Substitutions in a minibinder against PurS

The target was bacterial phosphoribosylformylglycinamidine synthase subunit PurS.

Target sequence: MKVTVNVFLKNGVLDPAGKATEHALKSLGFSGVNGVRIGKQIILNLSDNSSDEDIKTMCEELLANTVIEDYEIIKG

Starting binder sequence: SRRRRKRSLYRRFLRLVKNSSAEAARDFVRDASELRREAARGGSADDRELVETLSAFLDLFYEIMAAPPNVRWKMEVNGLQ

Backbone model:
Amino acid sequence: MKVTVNVFLKNGVLDPAGKATEHALKSLGFSGVNGVRIGKQIILNLSDNSSDEDIKTMCEELLANTVIEDYEIIKG
Amino acid sequence: SRRRRKRSLYRRFLRLVKNSSAEAARDFVRDASELRREAARGGSADDRELVETLSAFLDLFYEIMAAPPNVRWKMEVNGLQ
Repeated sequence: MKVTVNVFLKNGVLDPAGKATEHALKSLGFSGVNGVRIGKQIILNLSDNSSDEDIKTMCEELLANTVIEDYEIIKG
Repeated sequence: SRRRRKRSLYRRFLRLVKNSSAEAARDFVRDASELRREAARGGSADDRELVETLSAFLDLFYEIMAAPPNVRWKMEVNGLQ
């Protein structure tokens, strides 16, 4: 089964790549930009018998640093 | 010109975050590193800002290149309508 995990920084965590991207957009003339956050989307192909608990464990132990990141799980 | 090279690199970076290819990735790293090196020899505020911006891009891009192919990168842009 396909499972998508979106991983993104918690509010208030510094994002140097996001700040650089905001600067680049403003330099290109997009002056209305008021912040950029960069994250990742992880596509998992799992056994159809994979449990929700296993997927949550993968996120919390392997895919996200839960001190500074949040995640969301999208099945299908 | 340096302004043209900067703007070209910024557009290429934004495209690569959304949809990277190995060839475009290698070309970006080469061209961004060259421009950063040139800016590092200057002393203006514009030079320092360019070095900082390109350094952040190169750091992120090395992470993108090291990631397995099942990872896609997303950019959330906030702004006035």

Every structure and binding outcome here was predicted from a modelled interface, not measured.

1. The binder mutant F57L/N70H came out behind the starting design in the prediction. Binder F57 had rested against target helix residues A20, T21 and A24, while binder N70 hydrogen-bonded to the backbone of target I43. The mutant could not be placed reliably, so the loss could not be traced to either site.

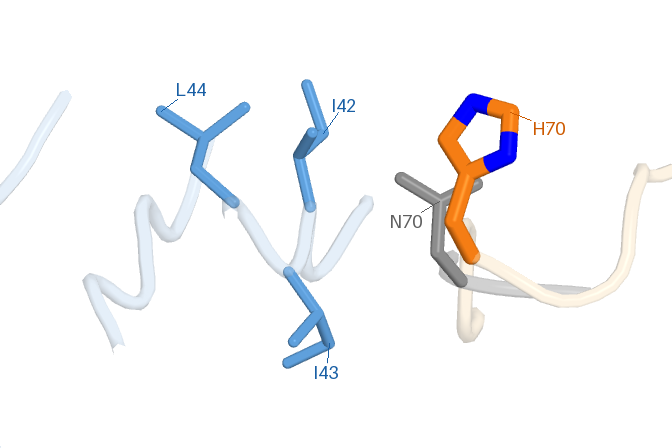
Binder N70H beside target I42, I43 and L44, with the old side chain gray, the new one orange and target residues blue. Throughout, dashed lines are the polar contacts of just the one model drawn; the description keeps to bonds found in a majority of the models.

2. R11L/E49S left predicted affinity about the same and was not kept. Binder L11 touched target L28 as arginine had, and binder S49 retained a hydrogen bond to target H23, though it no longer packed against it. Neither charge appeared essential.

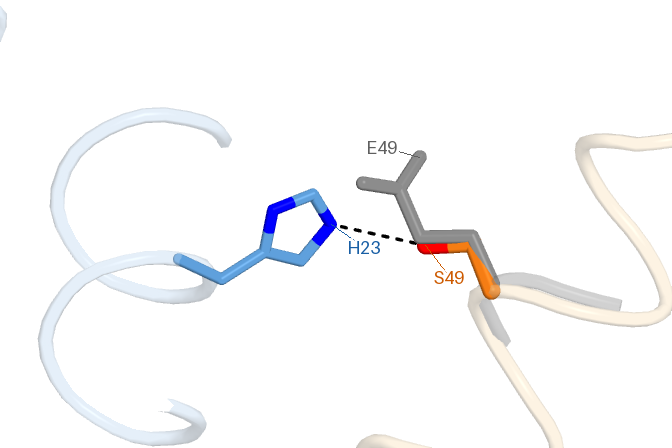
Binder E49S beside target H23.

3. With R11W/E63Y/L80T, predicted affinity decreased sharply. Binder R11 had leaned on target L28, whereas binder E63 and L80 only grazed target K40 and G32, respectively. The new aromatic rings may have been hard to accommodate, but no dependable model of the complex emerged to show this.

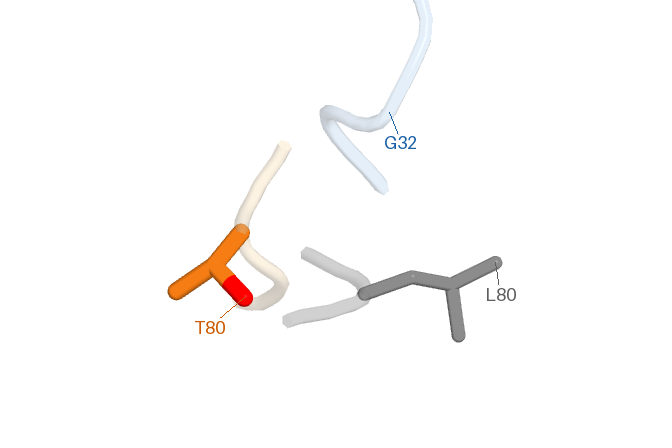
Binder L80T near target G32, with the mutant superimposed on the earlier design's pose.

4. R7L/N70V/G79V came out level in the prediction, so the start remained the running best. Binder L7 traded a hydrogen bond to the target S27 backbone for packing against that residue, binder V70 lost the hydrogen bonds to target I43, and binder V79 stayed peripheral. Those bonds were apparently dispensable, or were offset by new contacts such as binder Y10 with target H23.

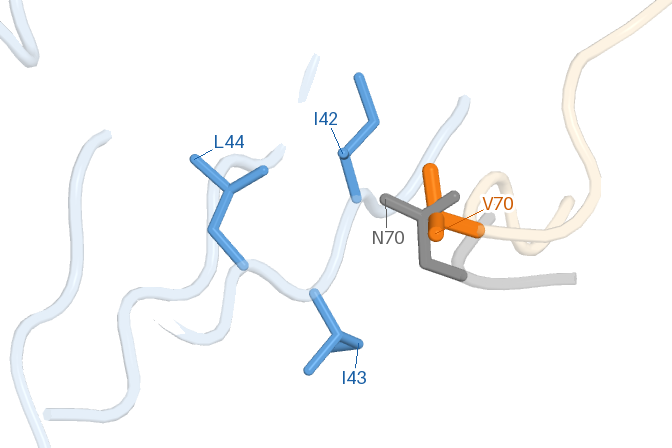
Binder N70V beside target I42, I43 and L44.

5. Y10L/E63L/G79S was expected to be a much weaker binder, and its placement was uncertain. Binder Y10 had covered A24, S27 and L28 on the target helix, while the other two positions scarcely reached the target. Loss of the broad aromatic ring was a plausible cause, though it was not tested alone.

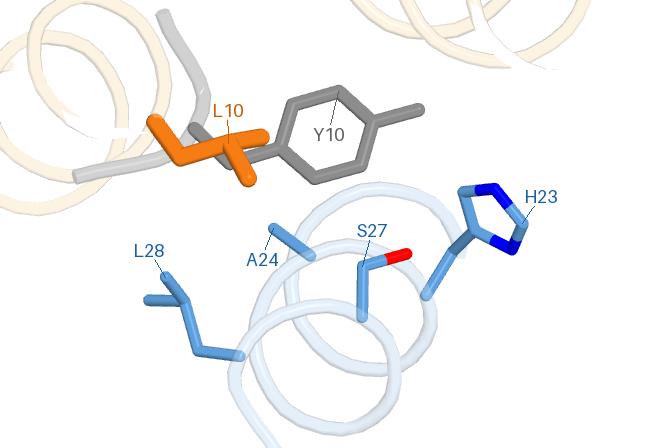
Binder Y10L with target H23, A24, S27 and L28.

6. Predicted affinity was far lower for F57Y/M75H, which gave no trustworthy complex. Binder F57 had contacted target A20, T21 and A24, and binder M75 had lain against target T21 and V36. Both substitutions brought polar groups to this largely nonpolar surface, where they may have lacked hydrogen-bonding partners.

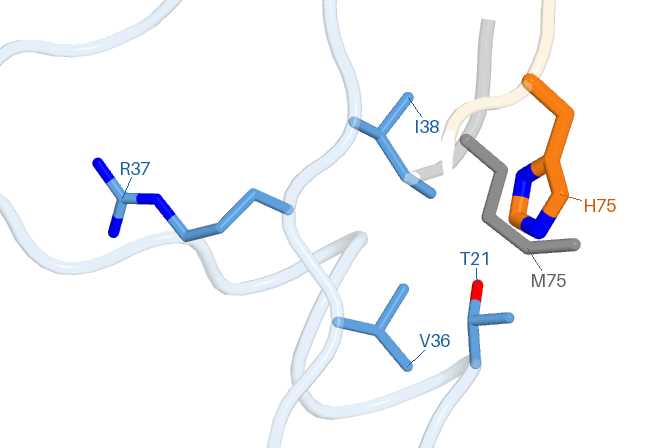
Binder M75H with target T21, V36, R37 and I38.

7. L58I/N78D came out ahead in the prediction and became the running best. Binder D78 preserved the backbone hydrogen bonds to target N34 and G35 and added packing against G35, while binder E76 gained contact with target F8. Binder position 58 made no lasting target contact before or after. The binder strand may have settled more snugly, but either substitution could have been responsible.

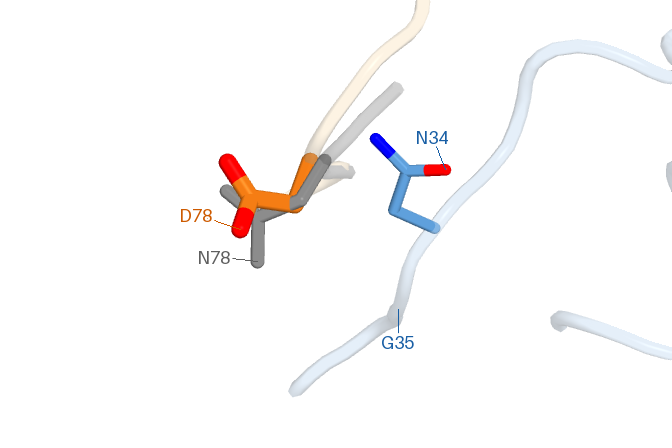
Binder N78D beside target N34 and G35.

8. Predicted affinity decreased when V71A/R72K was added to the new running best. Binder K72 kept the backbone pairing with target Q41, but binder A71 lost the packing that valine had made against target K40. Alanine was perhaps too short for this site, although the two effects were not separated.

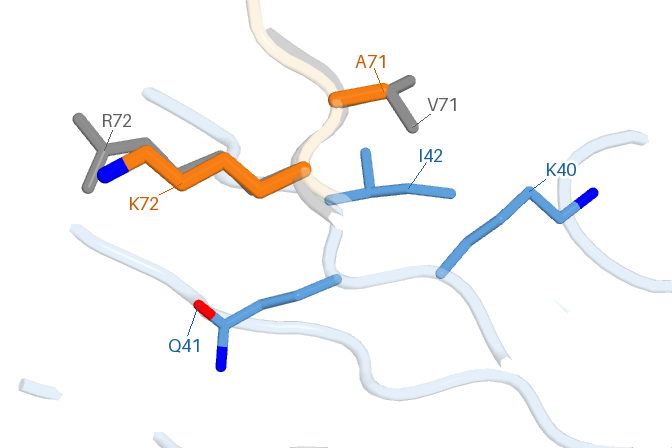
Binder V71A and R72K with target K40, Q41 and I42.

9. F57M/M75L made little difference to predicted affinity and was set aside. Binder M57 touched only A20 of the target residues that phenylalanine had covered, and binder L75 held target T21 and I38 but lost V36. These nonpolar replacements seemed adequate despite their reduced contact.

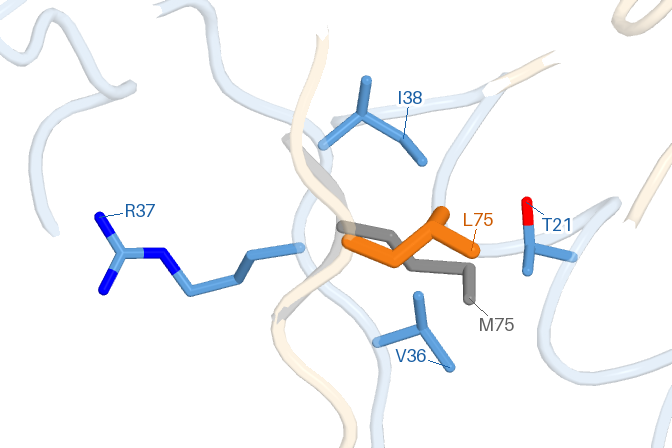
Binder M75L with target T21, V36, R37 and I38.

10. R11N/V71I/D78R was expected to bind about as well as the running best, which stayed in place. Binder N11 still met target L28, and binder I71 reached target I42 as well as K40. Binder R78 kept the backbone bonds but put a positive charge near target R37. Added packing and repulsion may have cancelled.

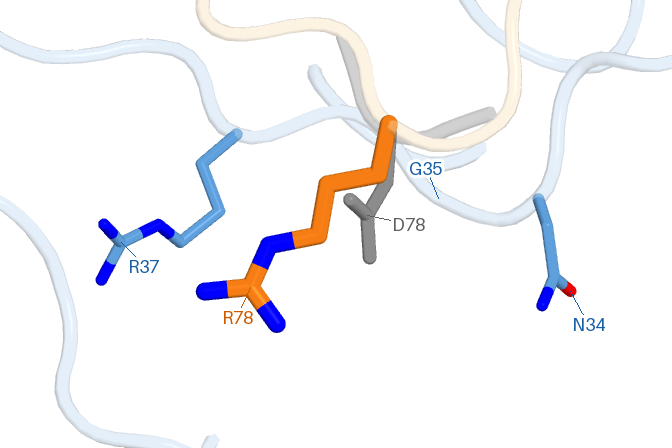
Binder D78R with target N34, G35 and R37.

11. Predicted affinity increased with E49L/F57M/K74L, and all three substitutions were carried forward. Binder L74 retained its backbone bond to target G39 and now packed against target N6, F8, G39, K40 and Q41. Binder L49 lost the hydrogen bond to target H23, and binder M57 again touched only target A20. The contacts suggested that leucine suited the target's sheet better than charged lysine, though no mutant isolated K74L.

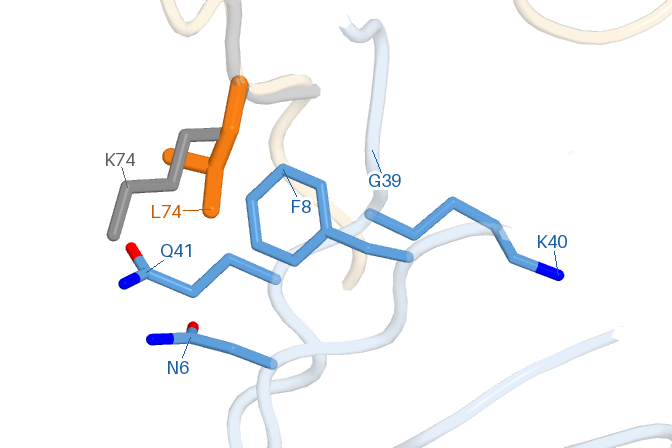
Binder K74L with target N6, F8, G39, K40 and Q41.

12. V71L/G79D fell far behind the running best in the prediction. Binder L71 contacted target K40 and I42, as the tolerated isoleucine had. Binder D79 formed a hydrogen bond from its backbone to target N34, while binder D78 lost its own backbone bond to that residue. Disturbed pairing at the strand's end may have contributed, but these modest shifts did not fully explain so large a drop.

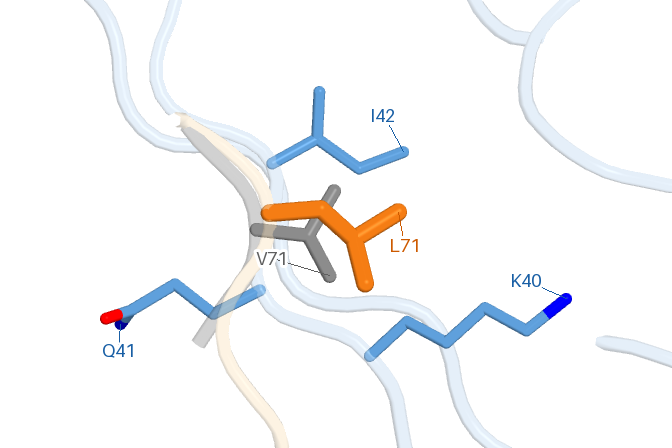
Binder V71L with target K40, Q41 and I42.

13. For Y10I/N70V/M75V, predicted affinity was much lower, and no reliable binding arrangement was found. Binder Y10 had spanned target H23, A24, S27 and L28, and binder M75 had met target T21 and I38. Since N70V had been tolerated in mutant 4, the shorter, beta-branched side chains at binder positions 10 and 75 were the likelier causes.

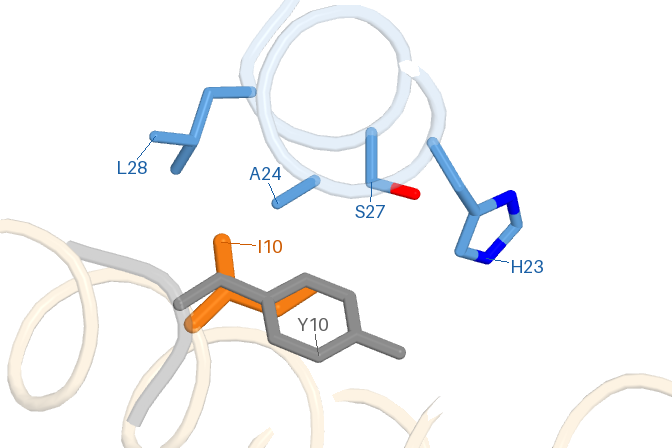
Binder Y10I with target H23, A24, S27 and L28.

14. T53V/W73N was expected to be a weaker binder. Binder V53 preserved threonine's contacts with target A20 and H23, whereas binder N73 gave up tryptophan's packing against target K40 and merely brushed G39. A large ring can lie along the hydrocarbon part of lysine, so its removal offered a reasonable explanation.

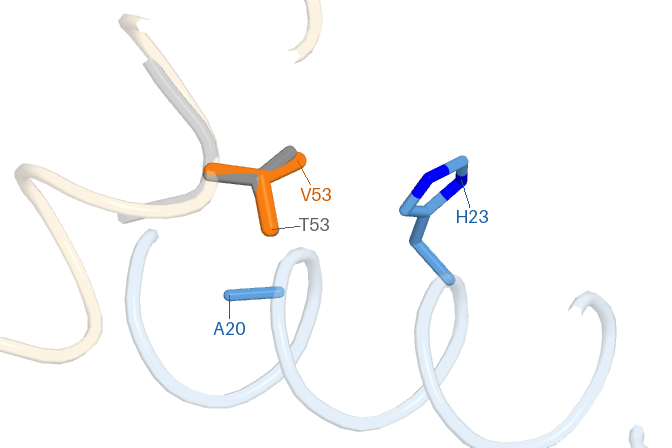
Binder T53V beside target A20 and H23.

15. Predicted affinity was higher with L49E/F61A, which became the running best. The restored binder E49 lay against target H23 as leucine had, without regaining its hydrogen bond. Binder position 61 had no persistent target contact with either side chain. The contacts therefore did not explain the gain.

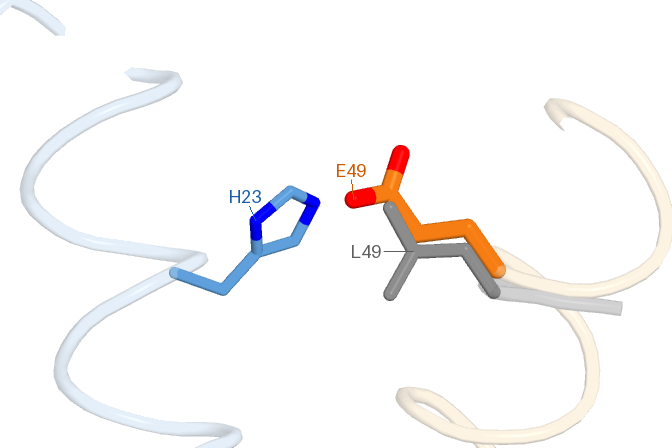
Binder L49E beside target H23.

16. L14I/W73D came out behind in the prediction and was not kept. Binder I14 maintained the contact with target L25, but binder D73 only skimmed target G39 and K40. As in mutant 14, losing tryptophan was the likelier cause, and a negative charge near the target lysine apparently could not replace the ring's packing.

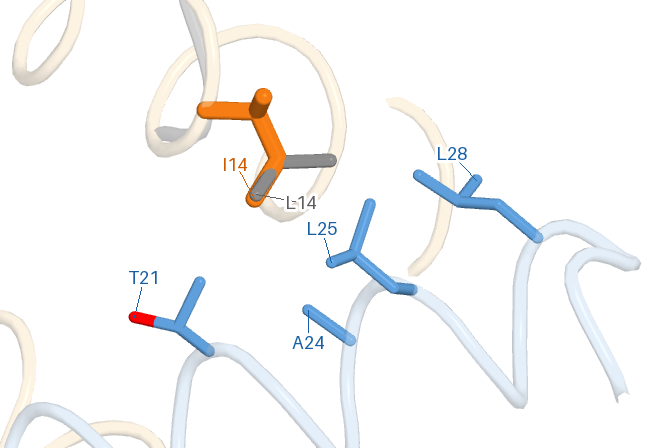
Binder L14I with target T21, A24, L25 and L28.

The best design overall was mutant 15, which carried F57M/L58I/F61A/K74L/N78D and had a far higher predicted affinity than the start.

Final binder sequence: SRRRRKRSLYRRFLRLVKNSSAEAARDFVRDASELRREAARGGSADDRELVETLSAMIDLAYEIMAAPPNVRWLMEVDGLQ

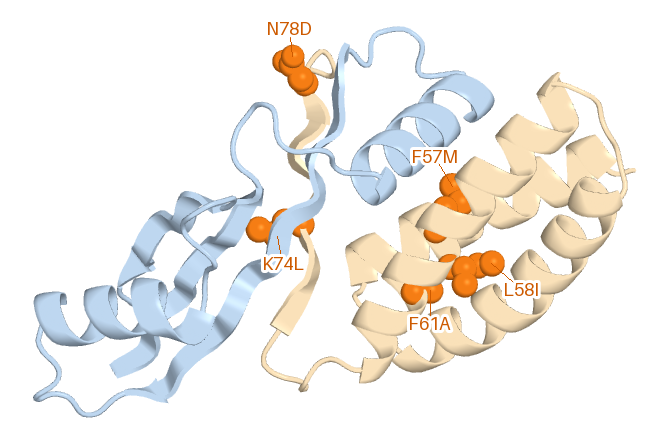
The whole final complex, with the target pale blue, the binder pale orange and side chains that differ from the start as orange spheres.

The predictions favored a binder that paired a strand with the target's sheet while covering the neighboring helix. Binder positions 72, 74, 76 and 78 supplied backbone hydrogen bonds along the target strand from N34 to Q41. The favored binder side chains there were valine or isoleucine at 71 and tryptophan at 73 against target K40, leucine at 74 across the sheet, methionine or leucine at 75, and aspartate at 78. Against the target helix, the best model used binder Y10, supported by nonpolar L14, M57, L60 and V77, while binder positions 11 and 49 accepted varied chemistry.

The predictions disfavored mutants that removed the binder's rings at 10 or 73, put polar groups at 57 and 75, shortened 71 to alanine, replaced E63, or combined L71 with D79. Because every mutant carried several substitutions, each preference at a single position remained an inference.